The target is an ASCH domain-containing protein from Micromonospora.

Target sequence: MKAITVREPWASCIASGAKTIENRASGTNYRGPLLVHTSQQIDTPAIFDPRVQKALNLRQGSVSHFDHGMVIAVADLVDVHDADTIPTLTGEPGTCCEPWGQRMHGVRVAKHLVLANVRRLAKPVSARGALGLWTPDEHVVGQVRHELSEAVAW

Starting minibinder: MYENMSKEELEQELIRIFDRMNKENGGVFPPPSDEDGREIAKIVKALGSPDFLLSFLDSEEELEQFLKLLEPYFQ

Here is the predicted structure of the unmutated complex.
């Protein structure tokens, strides 16, 4: 079982089920369960992104409560592909996987990590993050499985 | 050797190293080997800034973490 660290508000957008594409610099051969872990840093300008506001039901200028250093959801990583470059008549090239997919990550073509079957934890689980895709400690995995079972106890 | 390279040549060397590391590790981002750490540090020194490393990383937090891994090689 692998994890990725994502800055808020993007991590909460994934946890909501709205954001099904994660943009990364590097790809991976890994497929399967992927823990969504929150960064210590927030992408503050992203709070005003219309996609984020819709996904999180935020009003413009609202401040959301975000957890840091926490696993908040589990998704399935089902595909990884390079962003397409789609010519446009007058502007910047488009890409696949809109609205969440980006064409570029810096000077490189973005990798689109396709996420499915998102399951939010009943309570966030504290974990220390690492670079890229990382392997959480077994106690973190055990706590995540517990919180997943509690989330479905409706 | 890197001291005589253009900015673009240095950036292409970093791309080559990071793409190879990514392929060898199946897209799992390990700490670099000592050899790779030394080469990356030389190239970063020749560039005069670590900023281009963000092209391979997904946040400034990851850049800070990666620079800590490189510290021994900046002697």
């Amino acid at each position: 079982m692998k994890a990725i660290t994502v800055r808020e508000p993007w991590a909460s957008c994934i946890a909501s089920g709205a954001k099904t594409i994660e943009n990364r610099a590097s790809g991976t051969n890994y497929r399967g369960p992927l823990l969504v872990h929150t960064s210590q840093q927030i992408d503050t300008p992203a709070i005003f992104d219309p996609r984020v506001q819709k996904a999180l039901n935020l009003r413009q200028g609202s401040v959301s409560h975000f957890d840091h250093g926490m696993v908040i959801a589990v998704a399935d990583l089902v595909d990884v592909h390079d962003a397409d470059t789609i010519p446009t008549l007058t502007g910047e090239p488009g890409t696949c996987c809109e609205p969440w997919g980006q064409r570029m990550h810096g000077v490189r073509v973005a990798k689109h990590l396709v996420l499915a079957n998102v399951r939010r934890l009943a309570k966030p689980v504290s974990a220390r993050g690492a670079l890229g895709l990382w392997t959480p400690d077994e106690h973190v995995v055990g706590q995540v499985r517990h919180e997943l079972s509690e989330a479905v106890a409706w | 050797m890197y001291e005589n390279m253009s900015k673009e040549e240095l950036e292409q060397e970093l791309i080559r190293i990071f793409d190879r590391m990514n392929k060898e590790n199946g897209g799992v981002f390990p700490p670099p080997s000592d050899e790779d750490g030394r080469e990356i540090a030389k190239i970063v020194k020749a560039l005069g800034s670590p900023d281009f490393l963000l092209s391979f990383l997904d946040s400034e937090e990851e850049l800070e973490q990666f620079l800590k891994l490189l510290e021994p090689y900046f002697q």

All structures and outcomes described here came from model predictions, not from experiments.

## Mutant 1: p.Ser55Asn and p.Asp58Asn

In the starting binder, Ser55 on helix 3 only grazed target Ala25, His105, Val107 and Arg108. Asp58, in the following loop, lay against target Arg24, formed a salt bridge with it and hydrogen-bonded to the Ala25 backbone.

The mutant was predicted to bind much more tightly and became the parent. Asn55 rested on target Val107 and hydrogen-bonded to its backbone, while the backbone of binder Leu54 gained a bond to target His105. Asn58 stayed against Arg24 without the salt bridge. The longer reach of Asn55 may have secured helix 3, although the two changes were never tested separately.

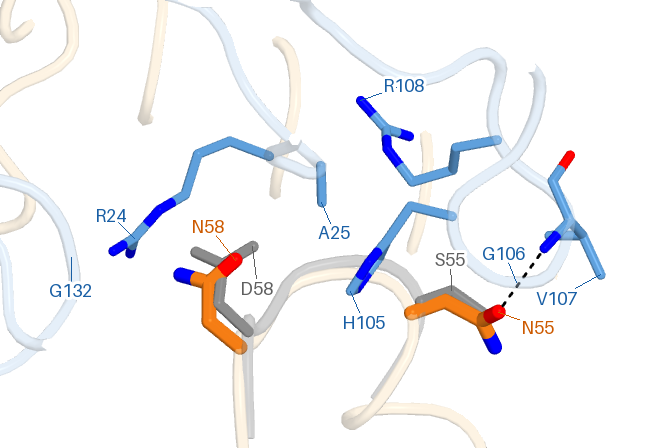
Binder changes p.Ser55Asn and p.Asp58Asn near target Arg24, Ala25 and His105 to Arg108, with old side chains gray, new ones orange and target residues blue. In every panel, a dashed line is a polar contact in that particular model; the discussion ignores those that don't recur across predictions.

## Mutant 2: p.Glu60Asp

Binder Glu60, on helix 4, made only glancing contact with target Gln41. Shortening it was predicted to strengthen binding, and the change was carried forward.

Asp60 touched Gln41 just as lightly, but binder Phe29 gained a backbone-to-backbone hydrogen bond with target Leu133. The benefit was probably indirect, perhaps a small adjustment in how the binder sat.

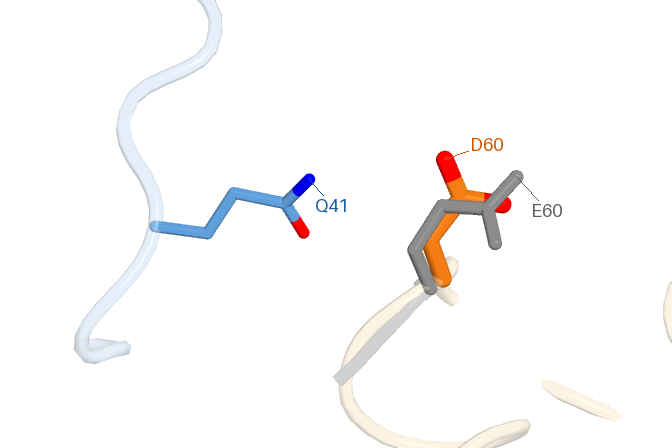
Binder change p.Glu60Asp beside target Gln41.

## Mutant 3: p.Glu61Ile

Glu61, also on the binder's helix 4, hydrogen-bonded to target Ser39 and the Gln40 backbone, and leaned on Gln40. With isoleucine there, the design was expected to be a far weaker binder, so the parent stayed.

Ile61 contacted Gln40 and Gln41, but its hydrocarbon side chain could not hydrogen-bond. The Phe29 bond to target Leu133 also disappeared, as did a salt bridge from binder Glu62 to target Arg24. This polar patch seemed to need more than surface contact.

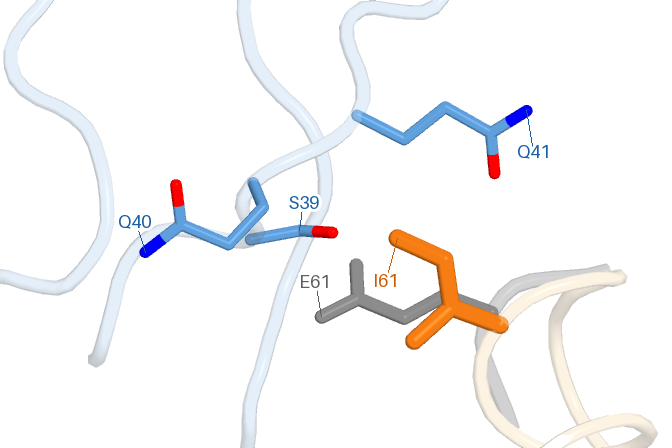
Binder change p.Glu61Ile with target Ser39, Gln40 and Gln41.

## Mutant 4: p.Phe29Tyr and p.Glu39Lys

The binder's loop residue Phe29 sat against target Leu131, with its backbone bonded to Leu133. Glu39, on helix 2, had no lasting contact with the target.

Together the changes were predicted to diminish binding sharply, and neither was kept. Tyr29 lay against target Ser26 instead, while Lys39 stayed off the interface. The added hydroxyl may have been unwelcome beside a leucine, though the charge reversal could also have contributed.

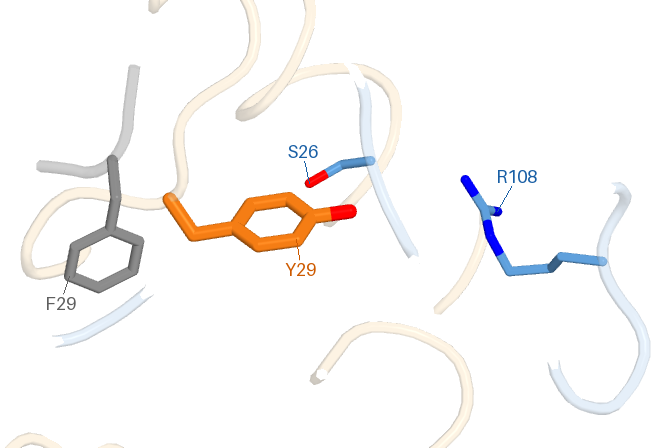
Binder change p.Phe29Tyr with target Ser26 and Arg108, the old binder overlaid on the new pose.

## Mutant 5: p.Leu54Glu and p.Leu69Phe

Binder Leu54 bonded to target His105 through its backbone, and Leu69 on helix 4 just brushed target Leu131. The mutant was predicted to bind far more weakly and was dropped.

Glu54 lost the bond and only skimmed His105, while Phe69 made no persistent target contact. A new charge or a bulkier ring might have disturbed the arrangement of the binder's helices, but the effects could not be separated.

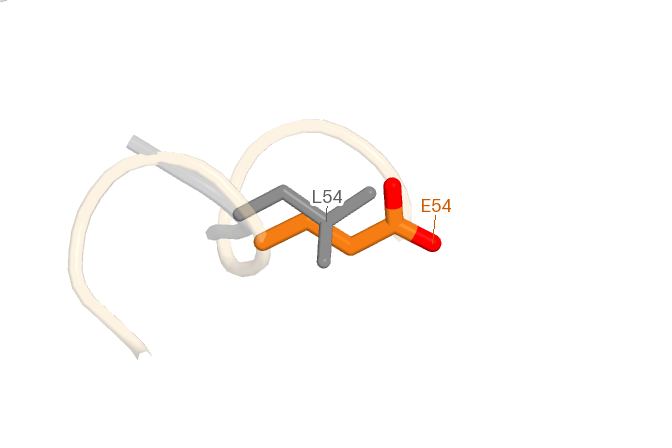
Binder change p.Leu54Glu, with no target residue near enough to draw.

## Mutant 6: p.Phe29Ala and p.Asn55Tyr

Binder Phe29 engaged target Leu131 and Leu133, and Asn55 held target Val107. This pair of changes was predicted to weaken binding greatly, leaving the parent in place.

The binder could not be positioned reliably, so no new contacts could be read. Alanine removed a hydrophobic ring and tyrosine replaced a compact amide with a large one, and either might have been enough.

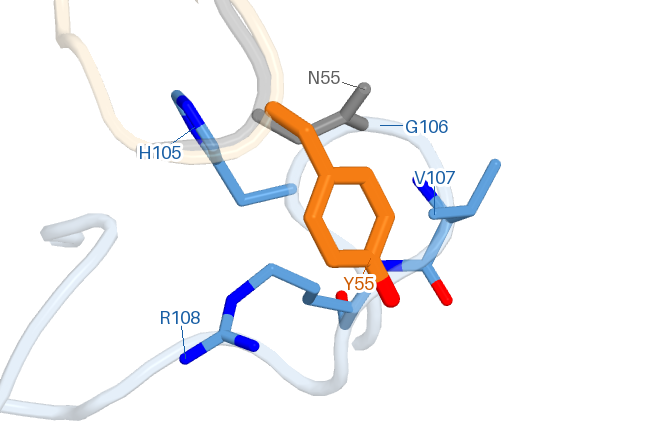
Binder change p.Asn55Tyr with target His105 to Arg108, the mutant overlaid on the parent's pose.

## Mutant 7: p.Asn55Gln and p.Phe56Tyr

On the binder's helix 3, Asn55 bonded to the target's Val107 backbone and Phe56 lay against target Arg108. The result was expected to be a much weaker binder and was set aside.

Its placement on the target was uncertain. The changes added only a methylene and a hydroxyl, suggesting that at least one of these positions had little room for altered geometry.

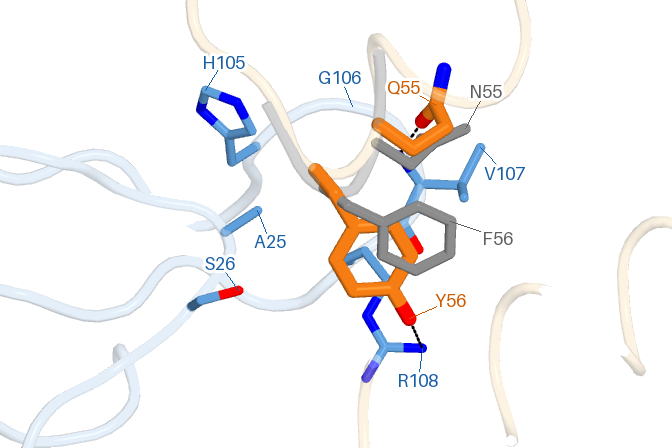
Binder changes p.Asn55Gln and p.Phe56Tyr near target Ala25, Ser26 and His105 to Arg108.

## Mutant 8: p.Gly26Asn and p.Asn55Trp

The backbone of binder Gly26, in the loop after helix 1, hydrogen-bonded to target Thr28 and the Asn29 backbone. Asn55 contacted target Val107. A large drop in binding was predicted, and the parent was retained.

No dependable pose emerged. Glycine can adopt backbone angles that strain other residues, and tryptophan may have been too large beside Val107, but neither explanation was tested alone.

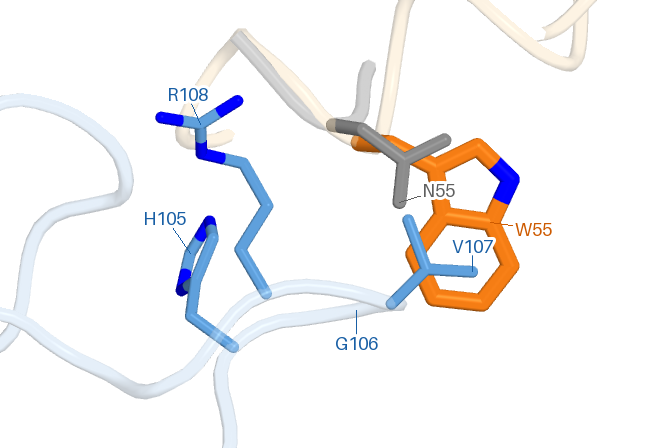
Binder change p.Asn55Trp with target His105 to Arg108.

## Mutant 9: p.Gly27Asp and p.Phe66Trp

The binder's Gly27 lightly touched the target's Gly27, Thr28 and Leu133, while Phe66 on helix 4 pressed against target Leu131. These changes were predicted to diminish binding severely and were discarded.

The model gave no trustworthy arrangement of the complex. Aspartate could have crowded the closely approaching loops, or tryptophan could have overfilled the space around Leu131.

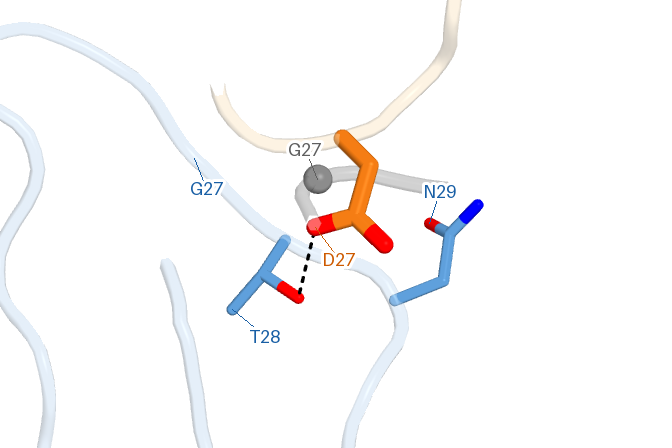
Binder change p.Gly27Asp near target Gly27, Thr28 and Asn29.

## Mutant 10: p.Asp19Gln and p.Asn22Met

On the binder's helix 1, Asp19 formed a salt bridge with target Arg108, and Asn22 hydrogen-bonded to the target's Gly27 backbone. The mutant was predicted to bind much more weakly than the parent, which stayed.

The docking was again uncertain. Glutamine lacks the charge for a salt bridge and methionine lacks an amide to donate a hydrogen bond, so losing either interaction plausibly mattered.

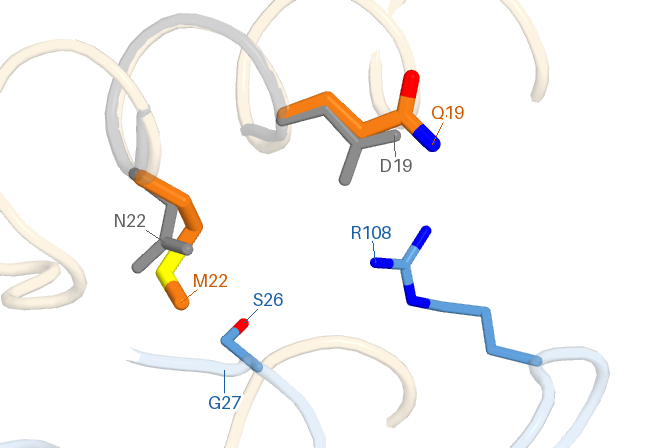
Binder changes p.Asp19Gln and p.Asn22Met with target Ser26, Gly27 and Arg108, the mutant overlaid on the parent's pose.

## Mutant 11: p.Met21Arg

Met21, on the binder's helix 1, had no consistent target contact. Predicted binding was essentially unchanged with arginine, and the change was not adopted.

Arg21 also stayed clear of the target. Binder Glu61 gained a hydrogen bond to the target's Gln41 backbone while Phe29 lost its bond to Leu133, and these may have offset each other.

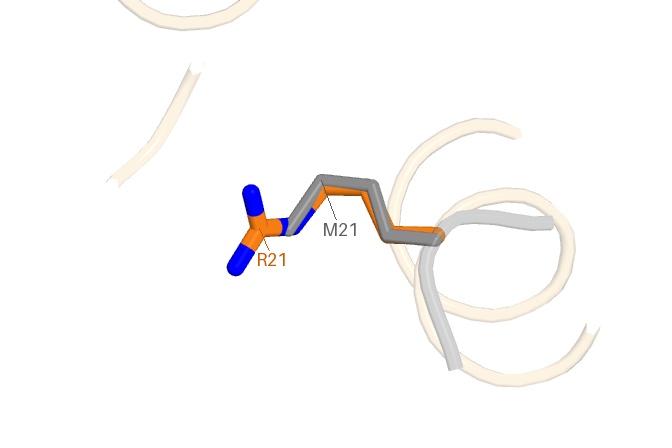
Binder change p.Met21Arg, with no target residue within drawing range.

## Mutant 12: p.Phe29His and p.Phe56Gln

Binder Phe29 rested on target Leu131 and bonded to Leu133, and Phe56 rested on target Arg108. Replacing both was predicted to weaken binding drastically, so the parent stood.

No reliable complex was obtained. Both replacements were smaller and more polar, which probably removed useful hydrophobic surface at one or both sites.

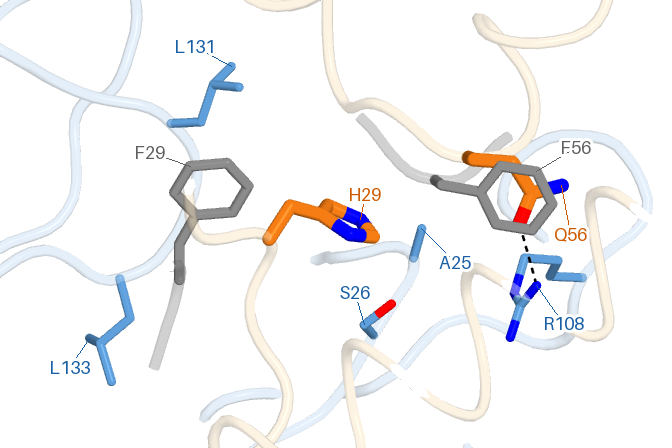
Binder changes p.Phe29His and p.Phe56Gln near target Ala25, Ser26, Arg108, Leu131 and Leu133.

## Mutant 13: p.Met21Arg and p.Asp51Glu

Neither Met21 nor Asp51, on the binder's helix 3, touched the target consistently. The combination was predicted to boost binding, and it became the new parent.

Both new side chains remained off the interface. Binder Glu61 again gained its bond to the target's Gln41 backbone, this time without Phe29 losing its bond to Leu133. Since p.Met21Arg alone had been neutral, p.Asp51Glu appeared to make the difference, at least alongside Arg21. Glutamate favors helices more than aspartate does and may have steadied helix 3.

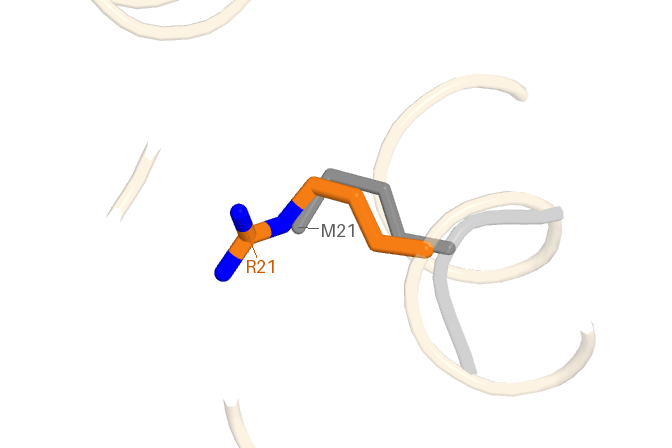
Binder change p.Met21Arg, too far from the target for any of its residues to be drawn.

## Mutant 14: p.Lys23Glu and p.Leu54Lys

Binder Lys23 on helix 1 made no sustained target contact, and the Leu54 backbone bonded to target His105. The mutant was expected to bind about as well as the parent and did not replace it.

Glu23 stayed off the interface, and Lys54 preserved the bond. A backbone interaction can survive a side-chain swap, although its loss in mutant 5 showed that this was not guaranteed.

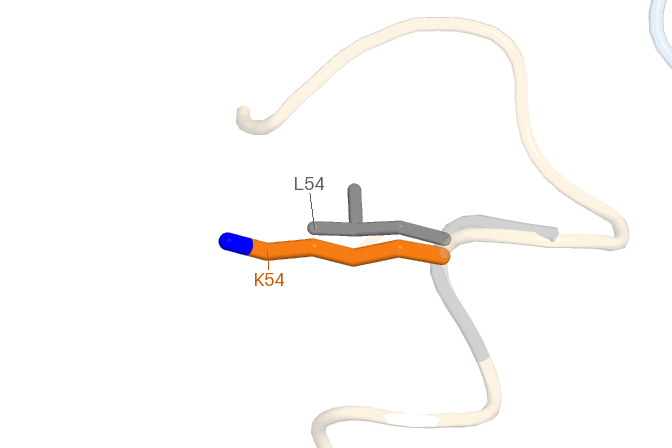
Binder change p.Leu54Lys, with no target residue close enough to show.

## Mutant 15: p.Phe29Tyr and p.Leu54Lys

In the parent, Phe29 contacted target Leu131 and Leu133, and Leu54 bonded to target His105. This mutant was expected to be a far weaker binder and was not kept.

Tyr29 again left the leucines for target Ser26, now hydrogen-bonding to it. Lys54 only grazed His105, and binder Glu61 lost its hold on target Gln41. With Lys54 tolerated in mutant 14 and the same shift seen in mutant 4, tyrosine was the likelier cause.

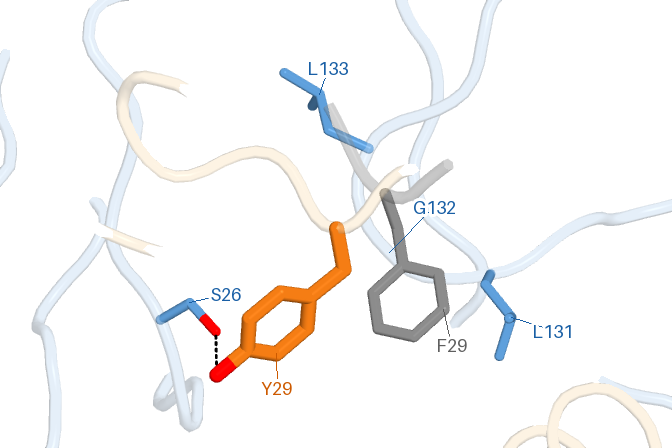
Binder change p.Phe29Tyr with target Ser26, Leu131, Gly132 and Leu133.

## Mutant 16: p.Glu61Gln

Binder Glu61 hydrogen-bonded to target Ser39 and to the backbones of Gln40 and Gln41, lying against both glutamines. Removing its charge was predicted to diminish binding greatly, and the parent remained.

Gln61 kept most of these contacts and added a bond from its own backbone to Gln41. However, the bond to the Gln40 backbone was lost, along with binder Glu62's salt bridge to target Arg24. Isoleucine had cost the same two interactions, suggesting that the carboxylate helped position helix 4.

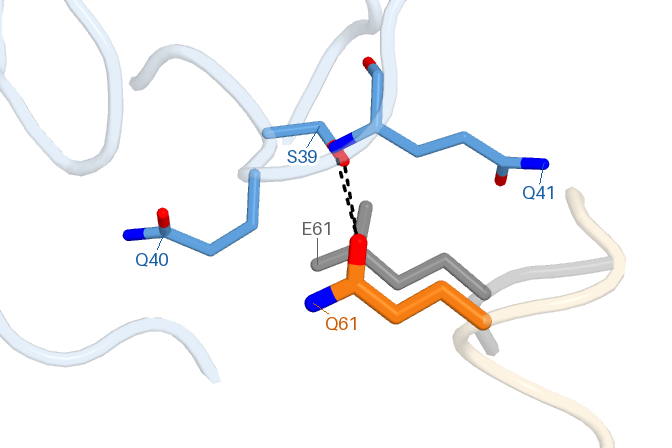
Binder change p.Glu61Gln with target Ser39, Gln40 and Gln41.

## The final design and what the target favored

Mutant 13 was the best overall, carrying p.Met21Arg, p.Asp51Glu, p.Ser55Asn, p.Asp58Asn and p.Glu60Asp. It was predicted to bind much more tightly than the starting design, with a confidently modelled interface.

Final sequence: MYENMSKEELEQELIRIFDRRNKENGGVFPPPSDEDGREIAKIVKALGSPEFLLNFLNSDEELEQFLKLLEPYFQ

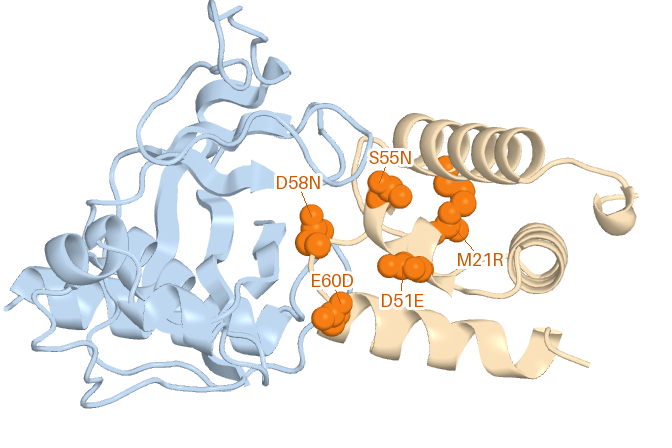
The final complex, with the target pale blue, the binder pale orange and side chains that differ from the start shown as orange spheres.

The predictions favored hydrophobic cover for target Leu131, supplied by binder Phe29 and Phe66 with help from Glu62 and Gln65. Binder Val28 lay against target Lys2 and Leu133. Along the target's His105 to Arg108 loop, they favored a compact amide at binder position 55, phenylalanines at 52 and 56, backbone bonds from 54 and 57, and Asp19 opposite Arg108.

Elsewhere, the preferred binder residues were Glu61 against target Ser39 to Gln41, Glu62 and Asn58 beside target Arg24, and Asn22, Gly26 and Gly27 along target Gly27 and Thr28. Asp60 and Glu51 seemed to help indirectly.

The clearest things to avoid were an uncharged residue at binder position 61 and tyrosine at 29. The predictions also disfavored every mutant that otherwise replaced Phe29, enlarged Asn55, or altered Phe56, Phe66, the two loop glycines or the Asp19 and Asn22 pair, though that evidence came only from paired changes.